Designing a minibinder against transcription elongation factor GreA

We start with a helical minibinder of 93 residues that lays its first two helices across GreA, a transcription elongation factor from the Parcubacteria group. Every structure and every effect on binding here is computed, not measured.

Here is the target: MTKVYYLTKEGLEKVRQEYDELTLYRKEILEDVPPILEGDSLNPEFSSFQENIELLEKRIEELNYILKNYTIIKRPSKKDQDKVDIGARIVLKNESAKEEEYKIVGTLEADPFAGKISNESPLGISFIGKRVGETVSFNNGKKYKILKVQYEEA

And here is the starting design: MSEEELEALFFKVMVVVDLMIYVMQKGDERDKRKVREMKEELLRSMRRLAERSPELREDLIELLEELKENTPPDFMGEEHAKEIEEIKRRLRQ

Predicted structure:
Amino acid sequence: MTKVYYLTKEGLEKVRQEYDELTLYRKEILEDVPPILEGDSLNPEFSSFQENIELLEKRIEELNYILKNYTIIKRPSKKDQDKVDIGARIVLKNESAKEEEYKIVGTLEADPFAGKISNESPLGISFIGKRVGETVSFNNGKKYKILKVQYEEA
Amino acid sequence: MSEEELEALFFKVMVVVDLMIYVMQKGDERDKRKVREMKEELLRSMRRLAERSPELREDLIELLEELKENTPPDFMGEEHAKEIEEIKRRLRQ
Repeated sequence: MTKVYYLTKEGLEKVRQEYDELTLYRKEILEDVPPILEGDSLNPEFSSFQENIELLEKRIEELNYILKNYTIIKRPSKKDQDKVDIGARIVLKNESAKEEEYKIVGTLEADPFAGKISNESPLGISFIGKRVGETVSFNNGKKYKILKVQYEEA
Repeated sequence: MSEEELEALFFKVMVVVDLMIYVMQKGDERDKRKVREMKEELLRSMRRLAERSPELREDLIELLEELKENTPPDFMGEEHAKEIEEIKRRLRQ
């Protein structure tokens, strides 16, 4: 089954930029390979260099896969914008009465410190399909009420 | 202030635990690496808060325990549990 990555336009540009930067870096280090010392292929410096190349190639391959298997998150039709879906910015009220704002995103852009919750995690799934006024319960017994659902303008 | 930051950390722990469960079941290695990075930043944030607010150390120890108890056994193996216990031990000083 092919994995599809949901990305914002900004997230896609970041992936593309990293891909371009790393492919350029790979080209530069292959053109400027330190002299492979004759008779010294067991040199620890050479072994470390090979490991770095392997890590670089793996990262480039990962980025290339994402670039060939992504979908841009789209705002739903206006009648569906009161319902939580990927791309929503939501305001929650917990049992302590504090309001917190979060955005539902794809897993690659998930970042709890920036308030971004993956749509594919159990938590994100529990929000998907809910409407303003509904309550979501978590494993630890905490409940959150959805106060607002908003989508950015295209 | 410090109490608000603690509450936000609690929610972040819940988010990271949720993501760990997801990536162990359905995530690829790219997803798993992302979540491991999130966990490490979360631990750093807890340490920073404990340094600024020693009165919250017991609450942070409880939060670290919740993180450990809810980490899938296969996610980072014994290294994850050891890391959390080391942080807890330092906070108890």

On the binder's first helix, F11 sits among target aromatics Y102, F138 and Y144, while D18 and Y22 meet the target stretch from E120 to L123. The second helix runs from target Y5 and E62 to target P112 and F113. Each variant is built on the best design so far, which we call the working design.

We begin with D31->L, E41->R and P73->K. On the second helix, D31 forms a salt bridge with target K3 and touches T107, and E41 rests on target F113. P73 has no steady contact. Together, the replacements are a predicted gain for binding, and we keep them. L31 lies against target Y5, T107 and L108, and R41 adds a salt bridge to target D111. Either the nonpolar packing or the charge pairing could be responsible.

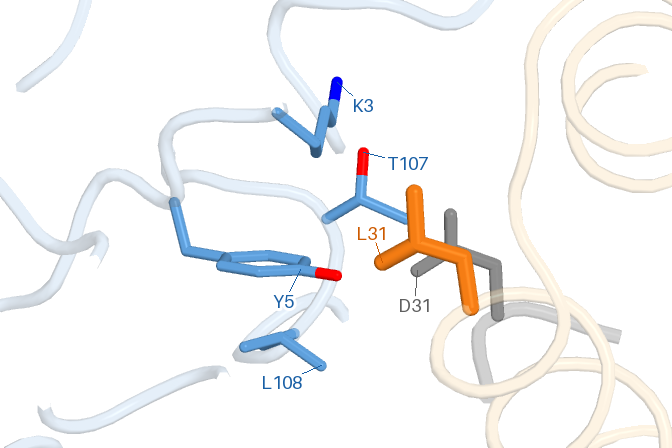
D31->L beside target K3, Y5, T107 and L108, with the old side chain gray, the new one orange and target residues blue. Each close-up shows one of several predicted models, with close polar atoms joined by dashes; a bond that most other predictions lack is treated as absent in the text.

Next, the first helix is altered by F11->Y and D18->I. F11 touches target Y102 and L123, and D18 touches target P122 and L123. The predicted grip loosens greatly, and no reliable pose emerges, so we cannot separate the added hydroxyl from the lost carboxylate.

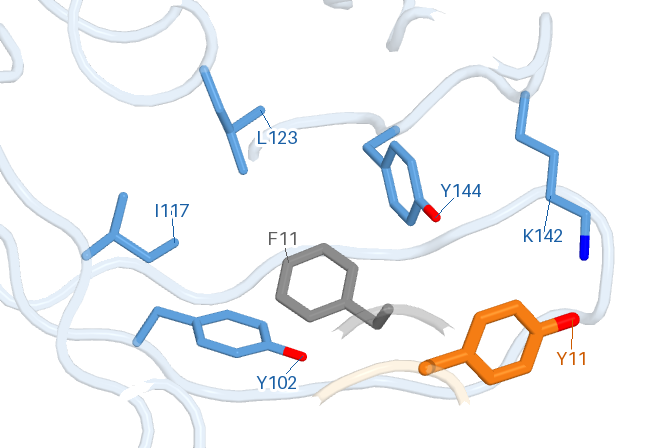
F11->Y, overlaid on the earlier pose, near target Y102, L123 and Y144.

Now take K12->V, V15->L and K34->F. K12 and V15 share target P112, K12 also reaches target F113, and K34 hydrogen-bonds to the backbone of target L108. The set is likely very detrimental to binding. The pose is uncertain, but a phenylalanine side chain cannot make that hydrogen bond, which may contribute.

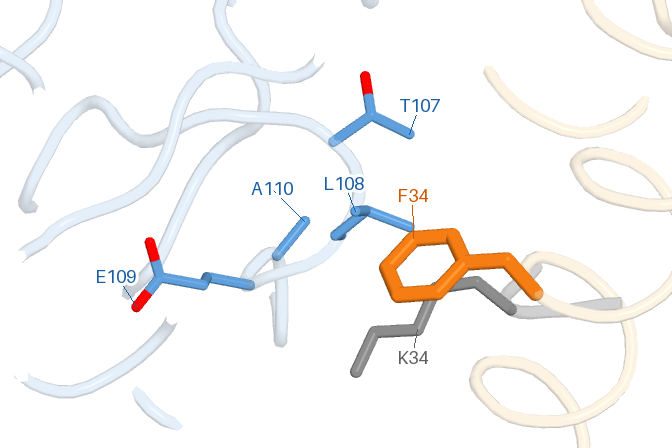
K34->F beside target L108, E109 and A110.

Another variant pairs D18->I with R30->L. D18 lies on target P122 and L123, while R30 hydrogen-bonds to target Y5 and touches E62, Y65 and I66. With both in the sequence, predicted affinity is far lower. No dependable pose results, though both sites may need their polar groups.

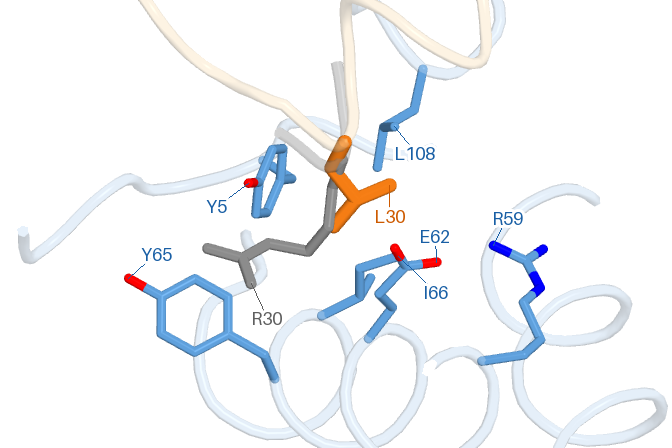
R30->L among target Y5, E62, Y65 and I66.

Consider M14->S, Y22->H and M38->G. M14 touches target F138 and N140, Y22 hydrogen-bonds to target K3 and E120, and M38 covers target A110 and P112. Against the working design, this variant is probably much the weaker binder. S14 finds hydrogen bonds to target N139 and N140, and H22 to target T107, but G38 only grazes the surface. The new bonds apparently cannot make up for shrinking three large side chains.

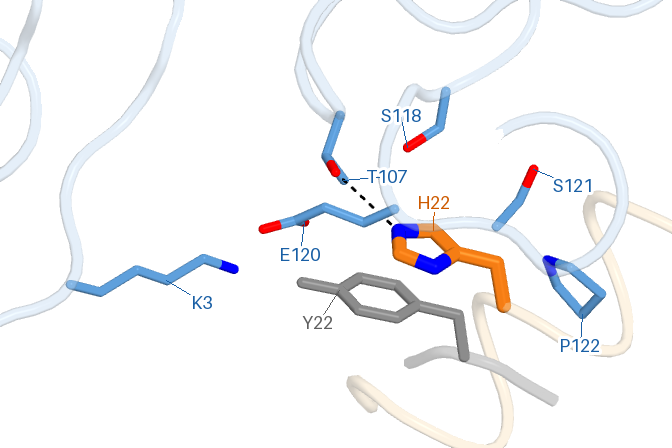
Y22->H near target K3, T107, E120 and S121.

Then come D28->I, R33->K and L42->I. D28, in a loop, hydrogen-bonds to target Y5. R33 pairs with target E62, close to the positive K58 and R59, and L42 touches target F113. We expect this variant to bind far worse. It cannot be placed reliably, and losing the bond to Y5 is only one possible cause.

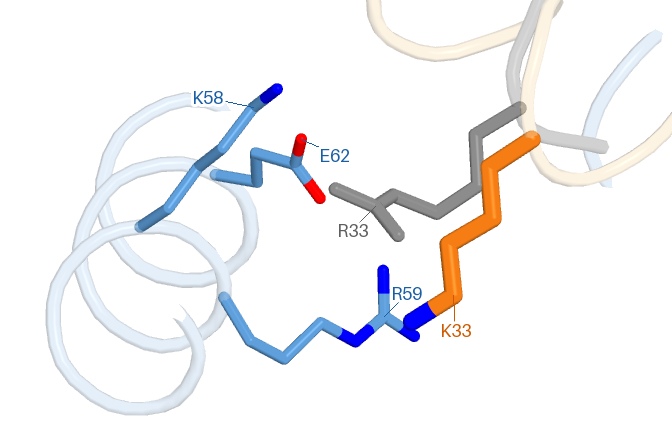
R33->K, overlaid on the earlier pose, near target K58, R59 and E62.

With F11->Y and Y22->F, one ring gains a hydroxyl and another gives one up. F11 contacts target Y102 and L123, and Y22 bonds to target K3 and E120. The pair is a predicted loss for binding. Y11 now meets target E100 and F138 and hydrogen-bonds to Y144, while F22 packs without hydrogen bonds. Binder R30 also loses its bond to target Y5. Either ring could be the cause, but since F11->Y allows a pose here, D18->I looks the likelier disruptor in their earlier pairing.

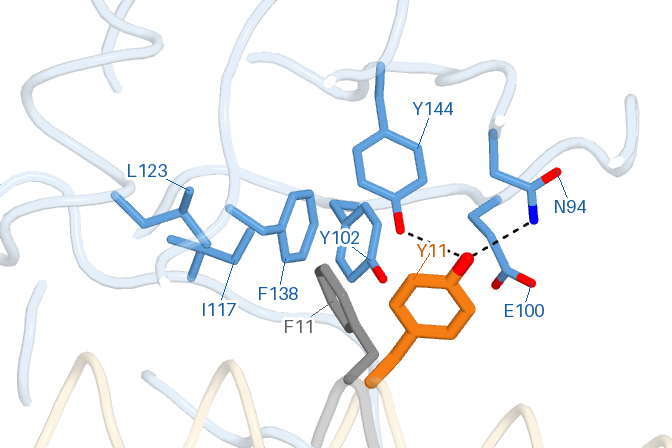
F11->Y among target E100, Y102, F138 and Y144.

The first helix is now altered by I21->W and Y22->Q. I21 has no steady partner, whereas Y22 lies on target E120 and S121 and bonds to K3 and E120. The modelled grip is much looser. W21 finds no partner either, and Q22 holds only target E120, bonding to its backbone. Binder K26 gains a salt bridge to that glutamate, but it seems a poor substitute for the ring's broad packing.

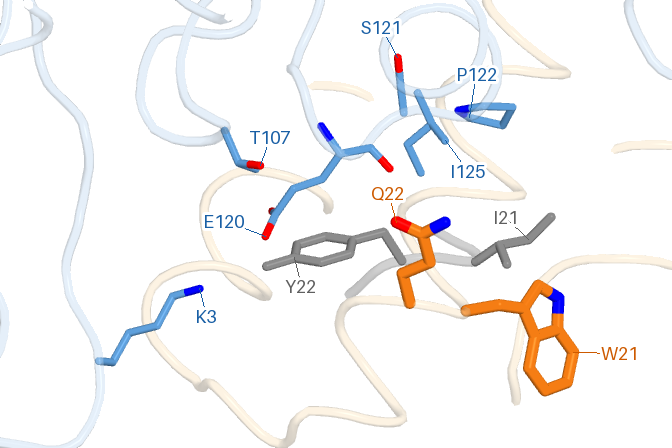
Y22->Q and I21->W near target E120, S121 and P122.

Next are F10->I, F11->K and L19->R. F10 touches target N140, F11 sits on target Y102 and L123, and L19 brushes target T107, A110, S118 and S121. This combination is likely to harm binding severely. There is no trustworthy pose, but putting charges into largely nonpolar surroundings is a plausible cost.

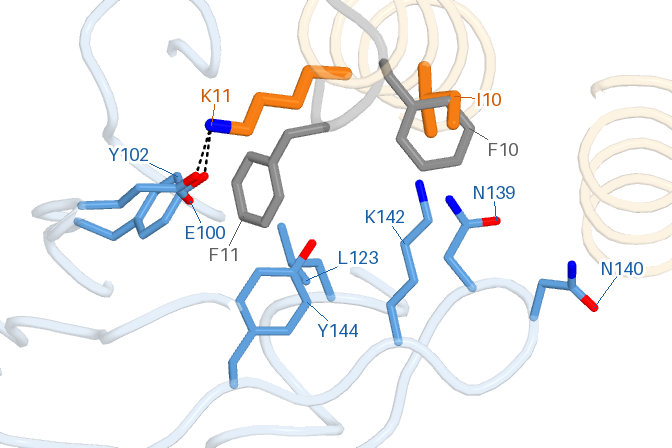
F11->K and F10->I near target Y102, L123 and N140.

We turn to D18->L, L19->V and K34->L. D18 rests on target P122 and L123, L19 makes only glancing contacts, and K34 bonds to the backbone of target L108. Once these are in, affinity is expected to be much lower. The pose is unresolved, and the result fits a need for polar groups at binder positions 18 or 34 without proving it.

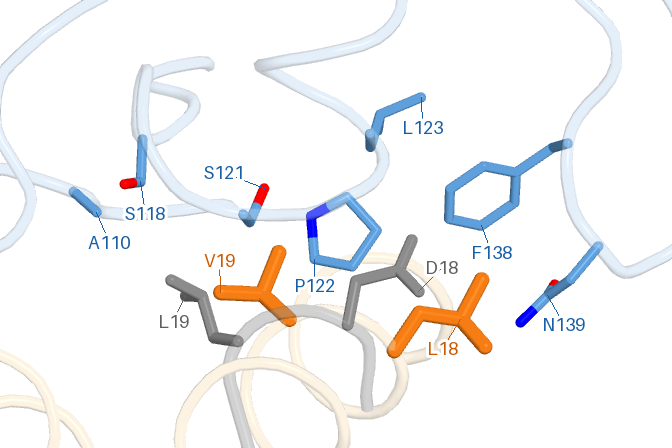
D18->L and L19->V, overlaid on the earlier pose, near target S121, P122 and L123.

What about F10->E, M14->W and D18->K? Along the first helix, F10 and M14 touch target N140, M14 also meets target F138, and D18 lies on target P122 and L123. This variant is probably a far weaker binder than the working design. It has no reliable placement, and either the altered charges or the bulky tryptophan might explain that.

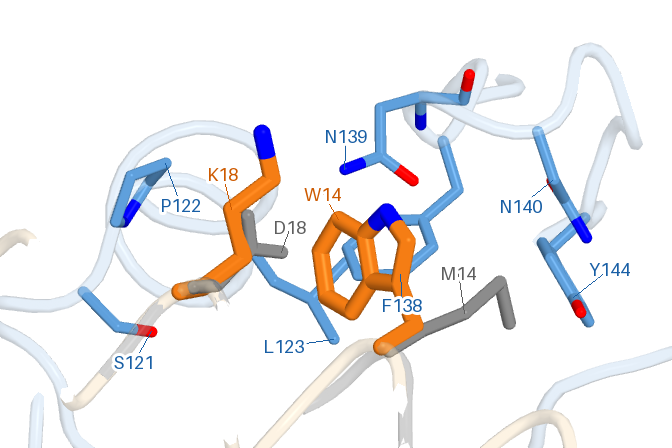
M14->W and D18->K, overlaid on the earlier pose, near target P122, L123 and F138.

Now we have E7->I and M38->N. E7 skims target N94, S96 and K142, and M38 lies over target A110 and P112. The prediction is much worse binding, with no settled pose. Like glycine earlier, asparagine lacks methionine's long nonpolar chain, which may matter, though neither replacement comes alone.

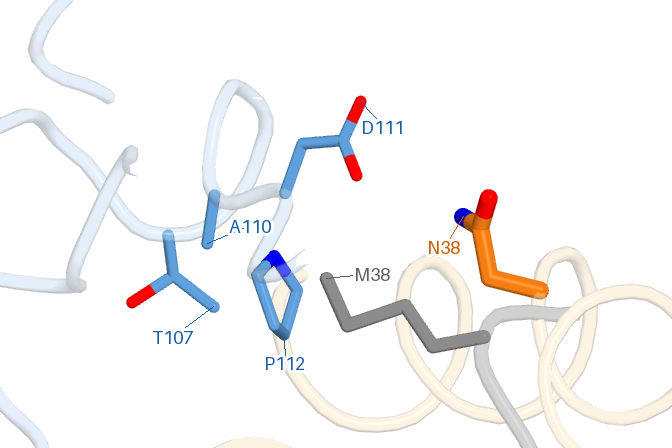
M38->N, overlaid on the earlier pose, near target A110, D111 and P112.

Take K12->M and E29->H. K12 lies along target P112 and F113, while E29, on the second helix, scarcely reaches target K58 and E62. The pair is a computed loss for binding. M12 keeps the same partners and H29 settles against target E62. Binder D18 gains a hydrogen bond to target N139, and binder R30 leaves target I66. These contacts do not clearly explain the loss.

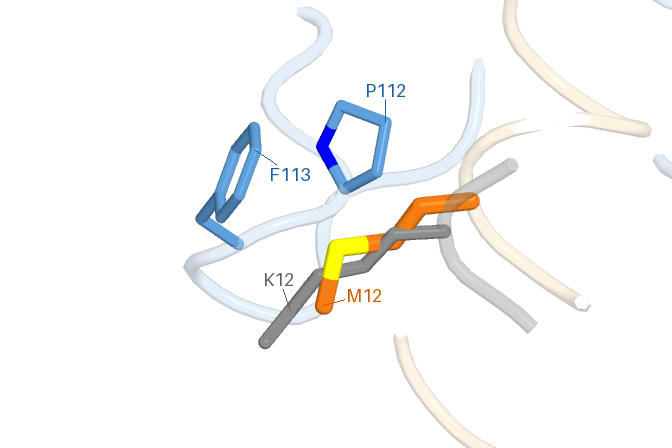
K12->M beside target P112 and F113.

The binder is next altered by K26->E and S45->A. K26, on the first helix, has no steady contact, and S45, on the second, just grazes target F113. The predicted grip tightens greatly, and this becomes the working design. A45 and binder L9 now both pack against target F113. Binder A8 meets target E100, and binder E7 forms a salt bridge with target K142. Meanwhile binder Y22 loses its bond to target E120, and binder M38 leaves target A110 and P112. Alanine favors helices and suits an aromatic neighbor, so it may improve the seating. E26 has no steady contact, but its charge could contribute too.

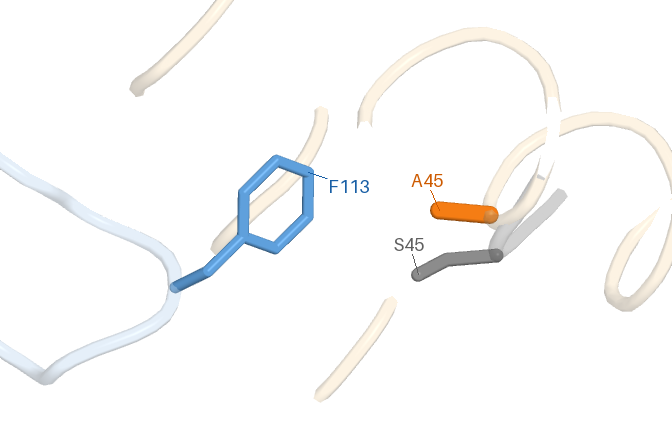
S45->A beside target F113, with the old binder overlaid on the new pose.

From there we try V15->I and D59->L. V15 touches target P112 and I117, and D59, on the third helix, brushes target N140. The pair is likely about neutral for binding and is not kept. I15 additionally reaches target L123 and L59 has no steady contact, while binder F11 loses target I117, so one contact may simply be traded for another.

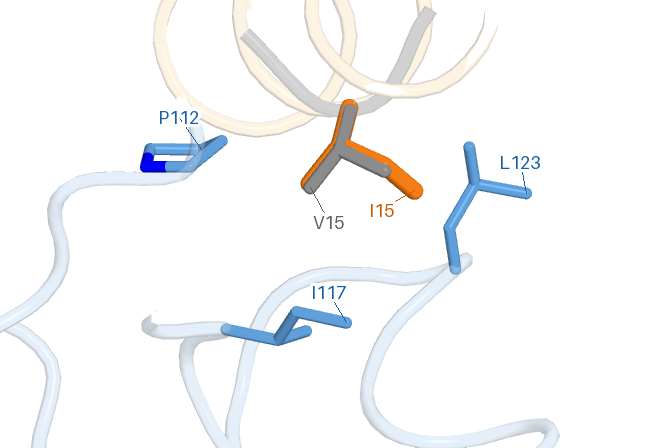
V15->I among target P112, I117 and L123.

Now consider E5->L and L31->I. E5 lightly touches target K98, and L31 lies on target Y5, T107 and L108. With these in place, predicted affinity is far lower. I31 keeps the same partners and L5 has no steady one. Binder D18 and Y22 gain contacts, but binder A8, L9 and F11 lose target E100, F113 and Y144, respectively. The first helix seems to shift, and either replacement could be behind it.

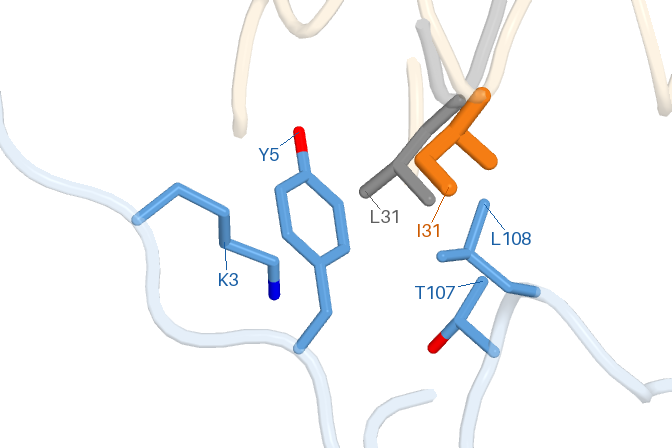
L31->I beside target Y5, T107 and L108.

The best design overall carries K26->E, D31->L, E41->R, S45->A and P73->K, and is predicted to bind far better than the start.

Here is its sequence: MSEEELEALFFKVMVVVDLMIYVMQEGDERLKRKVREMKERLLRAMRRLAERSPELREDLIELLEELKENTPKDFMGEEHAKEIEEIKRRLRQ

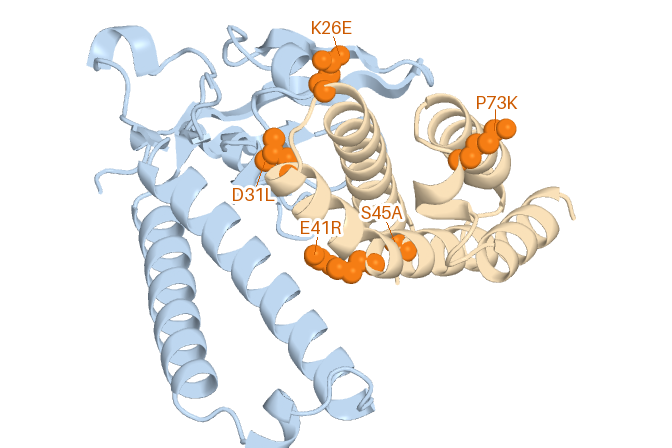
The final complex, with the target pale blue, the binder pale orange and side chains that differ from the start as orange spheres.

So what does this target want? Since replacements always come in groups, the lessons for single positions are inferences. On the binder's first helix, the predictions favor phenylalanine at 11 among the target's aromatics, valine or isoleucine at 15 against target P112 and I117, aspartate at 18 bonding to target S121 and the L123 backbone, and tyrosine at 22 for broad packing. Further along, they favor polar D28, R30, R33 and K34 facing target Y5, E62 and the L108 backbone, with leucine at 31, methionine at 38, arginine at 41 beside target D111, and alanine at 45 against target F113. They disfavor making those polar anchors hydrophobic, putting charge at 11 or 19, and shrinking the large side chains at 14, 22 and 38.